Q: The target is the molybdopterin synthase sulfur carrier subunit from Pezizomycotina.

Target sequence: MADTTSAESESFKILYFAGVASFTGTNEESLPAPLPITELFATLEKKYAGIREKALNTAMVTVNLDYVDIEDKTLVIQKGDEVAIIPPGMG

Starting nanobody, numbered sequentially: QVQLVESGGGVVQPGRSLRLSCAASGSLSSMALIGWYRQAPGKQRELVASILVPGGSTNYADSVKGRFTISRDNSKNTMYLQMNSLKPEDTAVYYCYALEGSGSYYDRGGSSLYWGQGTQVTVSS

In silico complex, binder last:
Amino acid sequence: MADTTSAESESFKILYFAGVASFTGTNEESLPAPLPITELFATLEKKYAGIREKALNTAMVTVNLDYVDIEDKTLVIQKGDEVAIIPPGMG
Amino acid sequence: QVQLVESGGGVVQPGRSLRLSCAASGSLSSMALIGWYRQAPGKQRELVASILVPGGSTNYADSVKGRFTISRDNSKNTMYLQMNSLKPEDTAVYYCYALEGSGSYYDRGGSSLYWGQGTQVTVSS
């Protein structure tokens, strides 16, 4: 039995980088799927109080390496998706 | 536009090593995220390894953790994937990628993702 895949059937993976990772204390975790993209930041704030103001206020989000609009009411993060919280561009 | 060119693929026996290179025509230091994907026949693309350019944090797929190491050399504008202890399930086309930061997303109307053309890695006896 390929038991290493069971967590992916009920979850998506989220990757934290730079200051976001420092704030969460981890580089990655699994979160329950499905999750509407419009609820992502509120979900993170509930888990990590202060994260919206301290780390997410200028961050962008990718789903499977495509940048997405966090206000897109039609986008739902599905099981097996990979989400990344990308800090502002260098520059 | 950034162009990415992979090299270093080949056919090797299980347990051996390969080092992939990805030379970039644009600055990798200006990217948000750079790394490697792979796609085996009949399977979806799998993220293998990445570097978050600000701060240098790395991430690896569970299937390669401890065996593969991603790195970069800014003086050569090149990133690398050192692949040790290769297994038949590592057989795939390996693509390097570069993802631009959020500013480019809005300016360009969507996609800020660049891919290489791919290099074949085959692990078989």
């Amino acid at each position: 039995m390929a038991d290493t895949t069971s967590a992916e059937s009920e979850s998506f993976k989220i990757l934290y980088f730079a200051g976001v990772a420092s704030f969460t204390g981890t580089n990655e975790e699994s979160l329950p799927a499905p999750l509407p993209i419009t609820e992502l930041f509120a979900t993170l704030e509930k888990k990590y109080a202060g994260i919206r103001e301290k780390a997410l206020n200028t961050a962008m989000v990718t789903v499977n390496l495509d940048y997405v609009d966090i206000e897109d009411k039609t986008l739902v993060i599905q099981k097996g998706d990979e989400v990344a919280i990308i800090p502002p561009g260098m520059g | 536009q950034v162009q990415l060119v992979e090299s270093g693929g080949g056919v090797v026996q299980p347990g051996r090593s390969l080092r992939l290179s990805c030379a970039a025509s644009g600055s990798l230091s200006s990217m948000a995220l750079i790394g490697w994907y792979r796609q085996a026949p009949g399977k979806q693309r799998e993220l293998v390894a990445s570097i978050l350019v600000p701060g240098g944090s790395t991430n690896y797929a569970d299937s390669v953790k401890g065996r593969f190491t991603i790195s970069r050399d800014n003086s050569k504008n090149t990133m690398y994937l050192q692949m040790n202890s290769l297994k038949p399930e590592d057989t795939a086309v390996y693509y390097c990628y570069a993802l631009e930061g959020s500013g480019s997303y809005y300016d360009r109307g969507g996609s800020s993702l660049y891919w290489g053309q791919g290099t074949q890695v085959t692990v078989s006896s």

Every structure and binding effect here is computed rather than measured.

What does N59D+L113N do in the first round?

A: It is disfavored by the calculation. Binder Asn59 grazes target Leu15, Asn27 and Glu28, and binder Leu113 rests on target Leu65. The variant has no reliable pose; a charge beside Glu28 or the lost hydrophobic contact could be responsible.

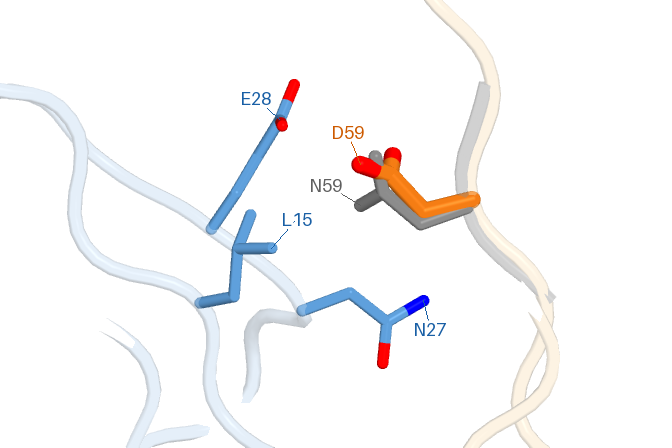
N59D, overlaid on the earlier pose, near target Leu15, Asn27 and Glu28, with old side chains gray, new ones orange and target residues blue. Here and below, any dashes link polar atoms that lie close in one sampled model; a bond that most other predictions lack is treated as absent in the text.

Q: And L99V+G101R+S102Q?

A: It underperforms in silico, with no dependable pose. Binder Leu99 and, faintly, Gly101 meet target Tyr67, while binder Ser102 meets target Met60. Shortening the leucine while enlarging the others may spoil that fit.

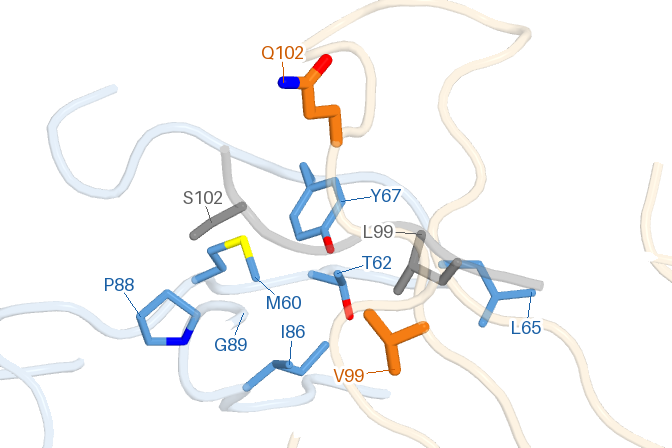
L99V and S102Q near target Met60, Leu65 and Tyr67.

Q: What about S104D+Y106K+D107E?

A: This comes out ahead in the prediction and becomes the incumbent. Binder residue 106 moves from target Met60 to Asp69, a plausible partner for lysine's positive charge. Binder Glu107 brushes target Tyr67, which binder Tyr105 leaves, and Asp104 makes no lasting contact. No substitution can be credited alone.

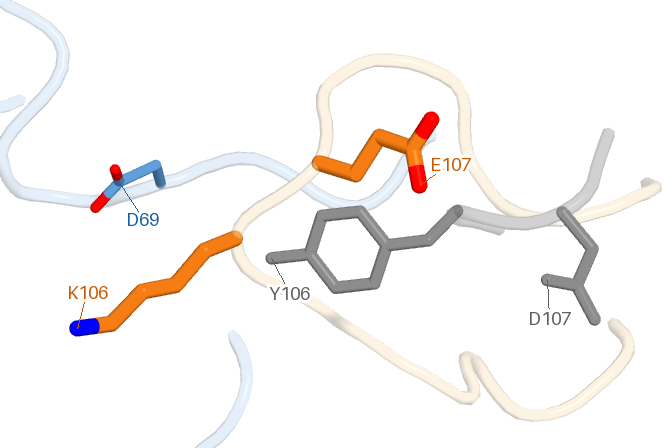
Y106K and D107E near target Asp69, with the old binder overlaid on the new pose.

Q: Next, P54I+K106Y+S111I?

A: It is strongly disfavored by the calculation, and its placement is uncertain. Binder Pro54 only skims target Met90, and Ser111 has no stable partner. Replacing Lys106 removes a positive charge beside target Asp69, which may matter.

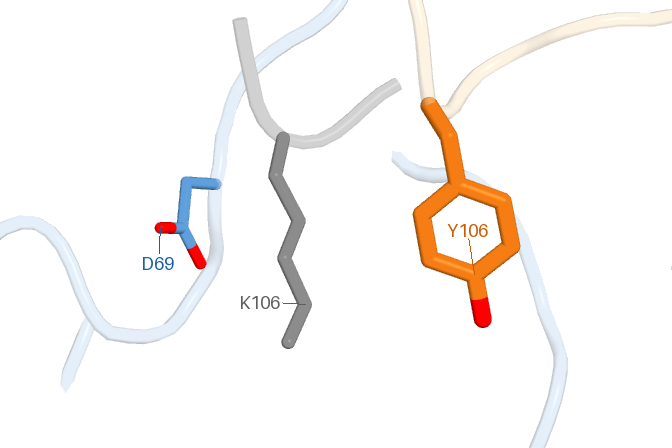
K106Y, overlaid on the earlier pose, near target Asp69.

Q: How does L99I+S102H fare?

A: It falls far behind in the prediction, without a trustworthy pose. In the incumbent, binder Leu99 lies against target Leu65 and Tyr67, and binder Ser102 against Tyr67. Isoleucine's earlier branching or histidine's bulk may fit poorly there.

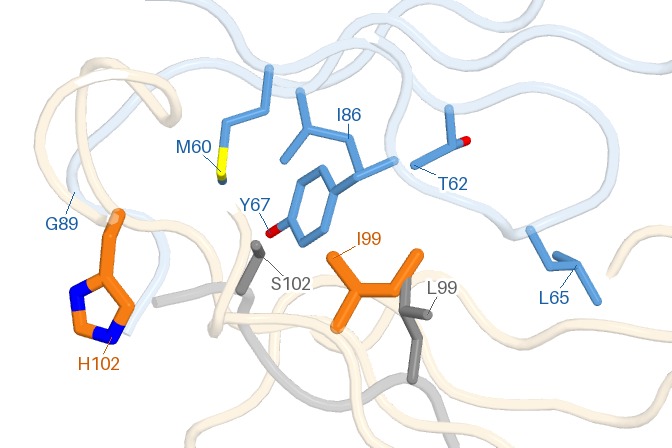
L99I and S102H near target Met60, Leu65 and Tyr67.

Q: And G55N+K106Y+S111I?

A: This is predicted to be very damaging, and no clear pose emerges. Binder Gly55 and Ser111 have no regular partners, whereas Lys106 meets target Asp69. The recurrence of K106Y+S111I casts suspicion on that pair without separating its members.

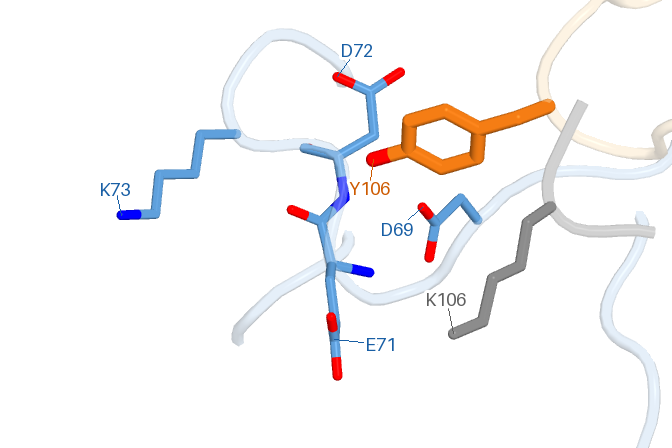
K106Y, overlaid on the earlier pose, near target Asp69, Glu71 and Asp72.

Q: What happens with L52Y+Y105H+S111N?

A: It is predicted to be tolerated, scarcely differing from the incumbent, which stays. Binder Leu52 touches target Pro87; tyrosine adds Phe17, Ala18 and Ile86 and hydrogen-bonds to the backbone of Pro87 and Pro88. Binder Trp115 also reaches target Leu65. However, binder His105 loses target Met60, binder Ser50 and Asn59 lose target Phe17 and Tyr16 respectively, and position 111 stays unengaged. Gains and losses may cancel.

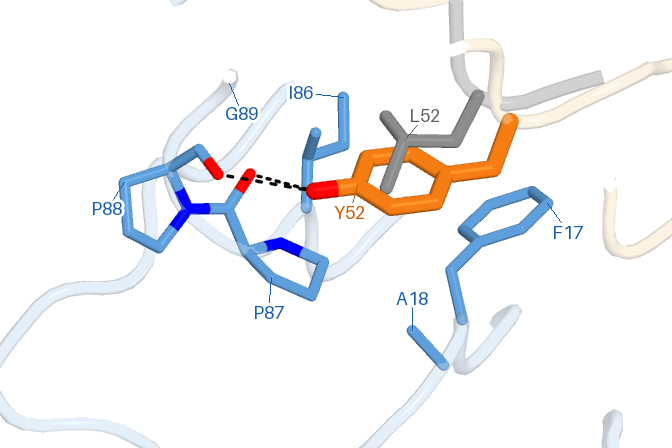
L52Y near target Phe17, Ala18, Ile86 and Pro87.

Q: What of L33F+S102T+G110L?

A: It underperforms badly in silico. Binder Leu33 sits on target Phe17, binder Ser102 on target Tyr67, and Gly110 has no firm contact. All grow larger, so crowding is possible, but no reliable pose shows where.

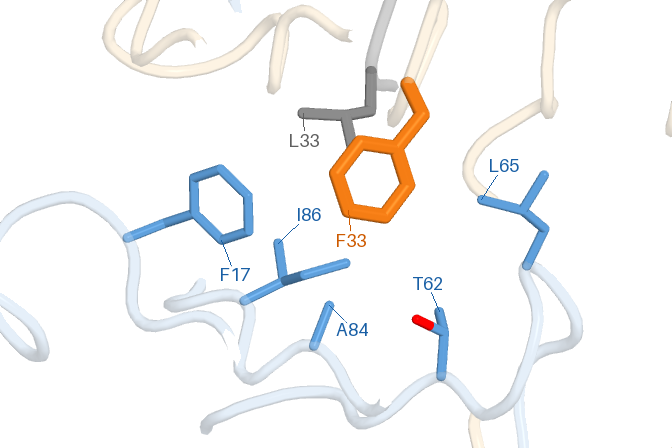
L33F near target Phe17, Leu65 and Ile86.

Q: And I34M+Y97W+Y105R+G110D?

A: This is predicted to stabilize the complex and is carried forward. Binder Arg105 keeps tyrosine's contact with target Met60 and adds hydrogen bonds to the backbone of Leu56, Asn57 and Ala59, as suits a long hydrogen-bond donor. Binder Trp97 retains target Leu65, Asp110 grazes target Tyr67, and Met34 remains out of contact.

Elsewhere, binder Leu52 and Ser57 gain target Phe17, and Ser57 bonds to target Ala18's backbone, while binder Asn59 releases target Tyr16. Arginine is a plausible contributor, but is not tested alone.

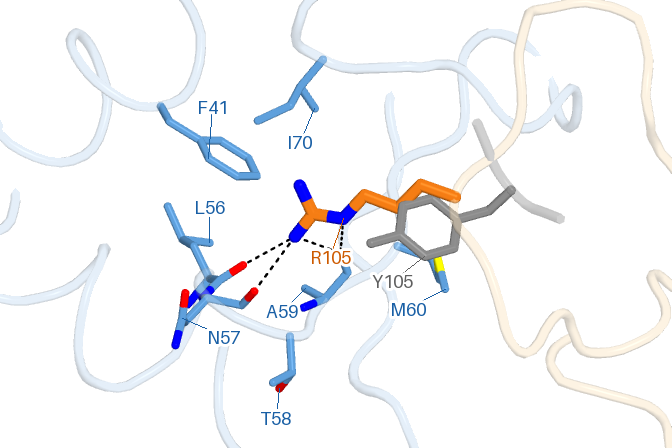
Y105R near target Leu56, Asn57, Ala59 and Met60.

Q: How about S50F+S102E?

A: The pair is predicted to destabilize the complex severely, leaving its pose unresolved. Binder Ser50 lies against target Phe17 and binder Ser102 against target Tyr67. Those spaces may be too tight for a ring or a long, charged side chain.

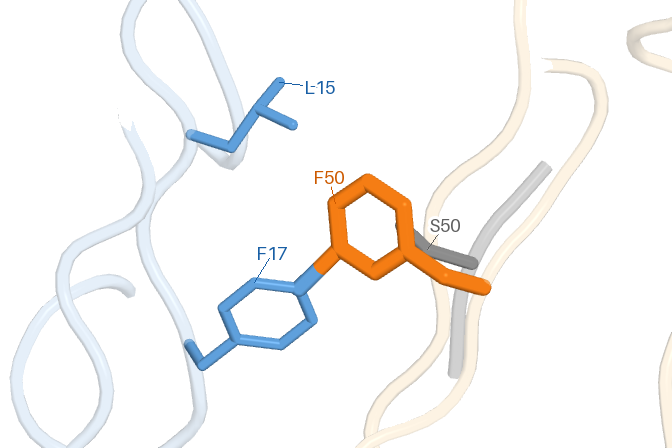
S50F near target Leu15 and Phe17.

Q: Then L33S+S102R+R105F?

A: It comes out far behind in the prediction, with no convincing pose. Serine offers target Phe17 less hydrophobic surface than binder Leu33, arginine adds bulk by target Tyr67, and phenylalanine cannot reproduce binder Arg105's side-chain hydrogen bonding. Any of these could contribute.

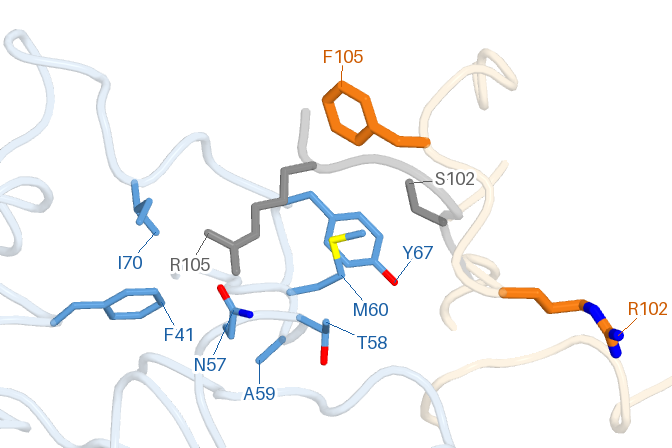
R105F and S102R, overlaid on the earlier pose, near target Asn57, Ala59, Met60 and Tyr67.

Q: What does A32E+D104E+S111F do?

A: It is heavily disfavored by the calculation and cannot be placed reliably. The original contacts are light: binder Ala32 with target Tyr67 and Ile86, Asp104 with target Met60, and Ser111 with target Asp66 and Tyr67. Larger residues may lack room.

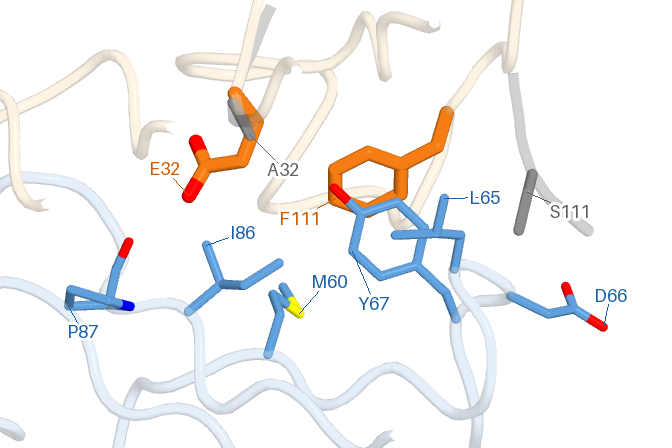
S111F and A32E, overlaid on the earlier pose, near target Asp66, Tyr67 and Ile86.

Q: And P54G+G103A+S112R?

A: It outperforms the incumbent in silico and replaces it. Binder Gly54 now skims target Met90, Ala103 loses glycine's faint contact with target Met60, and position 112 still lacks a consistent partner. Binder Asn59 switches its hydrogen bond from target Asn27's backbone to Tyr16's. These contacts do not explain the gain.

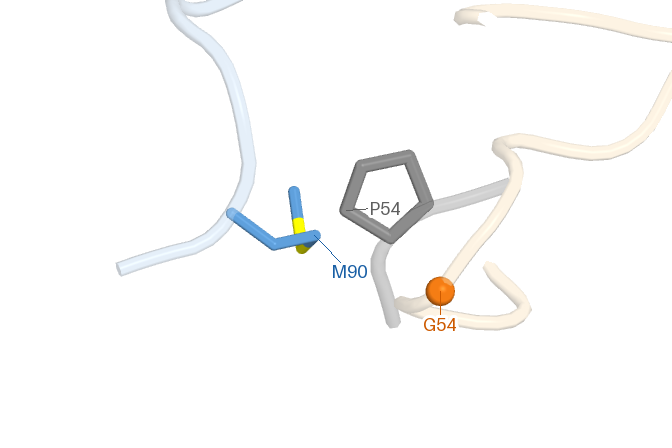
P54G near target Met90.

Q: What about L33I+W97Y+R105Y+S111I?

A: The set is predicted to be highly damaging, with no settled pose. It alters binder contacts with target Phe17 (Leu33), Leu65 (Trp97) and Met60 (Arg105), plus the unengaged Ser111. Both tyrosines appear in earlier incumbents, so the combination or the newer context may matter.

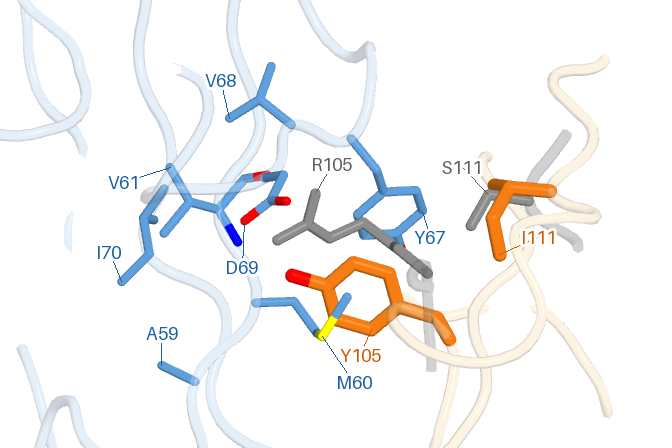
R105Y and S111I, overlaid on the earlier pose, near target Ala59, Met60 and Tyr67.

Q: How does W97F+S102T fare?

A: It is predicted to be advantageous and becomes the incumbent. Binder Phe97 still covers target Leu65, while Thr102 adds target Met60 to serine's Tyr67 contact, perhaps through its extra methyl group. Binder Lys106 gains a salt bridge to target Asp69, which binder Arg108 also meets. S102T also appears in the disfavored eighth round, so its effect seems to depend on, or be outweighed by, accompanying substitutions.

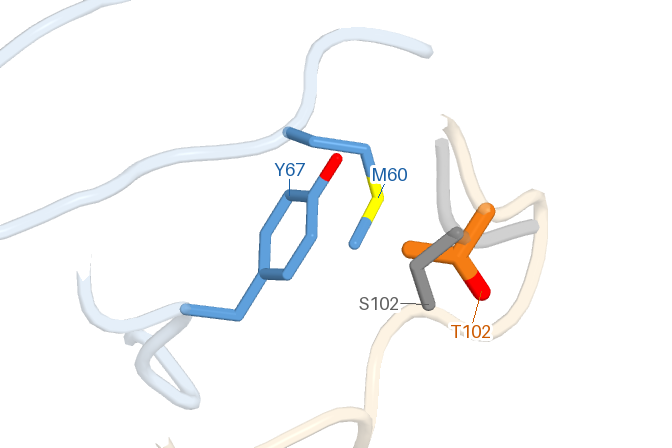
S102T near target Met60 and Tyr67.

Q: And L33F+L52V+R112D?

A: It greatly underperforms in silico. Binder Phe33 extends from target Phe17 to Leu65, Ala84 and Ile86, Val52 trades target Pro87 for Ile86, and Asp112 loses arginine's contact with target Tyr67. Binder Tyr37, Arg108 and Ser111 gain contacts, but binder Asp62 loses its salt bridge to target Lys13, and Arg105 its bonds to target Asn57 and Ala59. Those losses may outweigh the extra packing.

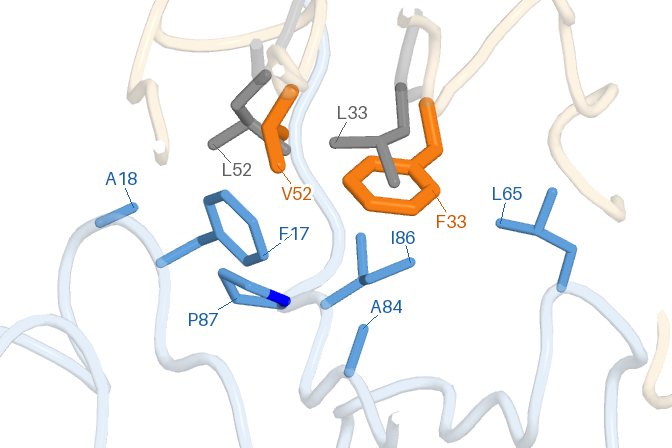
L33F and L52V near target Phe17, Leu65, Ile86 and Pro87.

Q: Which design is best overall?

A: The round-fifteen incumbent comes out far ahead of the start in the prediction, with a moderately confident interface. It carries I34M+P54G+Y97F+S102T+G103A+S104D+Y105R+Y106K+D107E+G110D+S112R.

Final sequence: QVQLVESGGGVVQPGRSLRLSCAASGSLSSMALMGWYRQAPGKQRELVASILVGGGSTNYADSVKGRFTISRDNSKNTMYLQMNSLKPEDTAVYYCFALEGTADRKERGDSRLYWGQGTQVTVSS

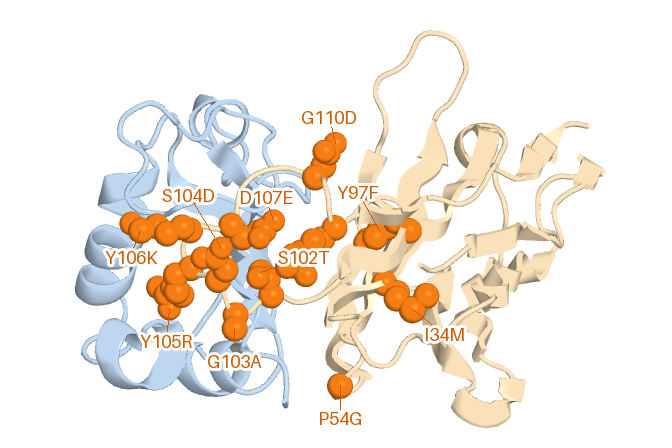
The final complex, with the target pale blue, the binder pale orange and side chains differing from the start as orange spheres.

Q: What does this target want from a binder?

A: The predictions favor hydrophobic cover: binder Leu33 and Leu52 on target Phe17, binder Tyr37, Phe97 and Leu113 on target Leu65, and binder Leu99 on target Tyr67. A compact threonine at binder 102 spans target Met60 and Tyr67.

They also favor polar partners. Binder Arg105 bonds to the backbone of target Asn57 and Ala59, and binder Ser57 to that of Ala18. Binder Lys106 and Arg108 complement the target's acidic Asp69, Glu71 and Asp72, while binder Asp62 and Lys65 pair with target Lys13 and Glu28 respectively.

They argue against replacing binder Leu33 or Leu99, putting bulk at 50, 102 or 111, and removing the positive charges at 105 and 106 once present. Substitutions always come in groups, so each individual preference remains an inference.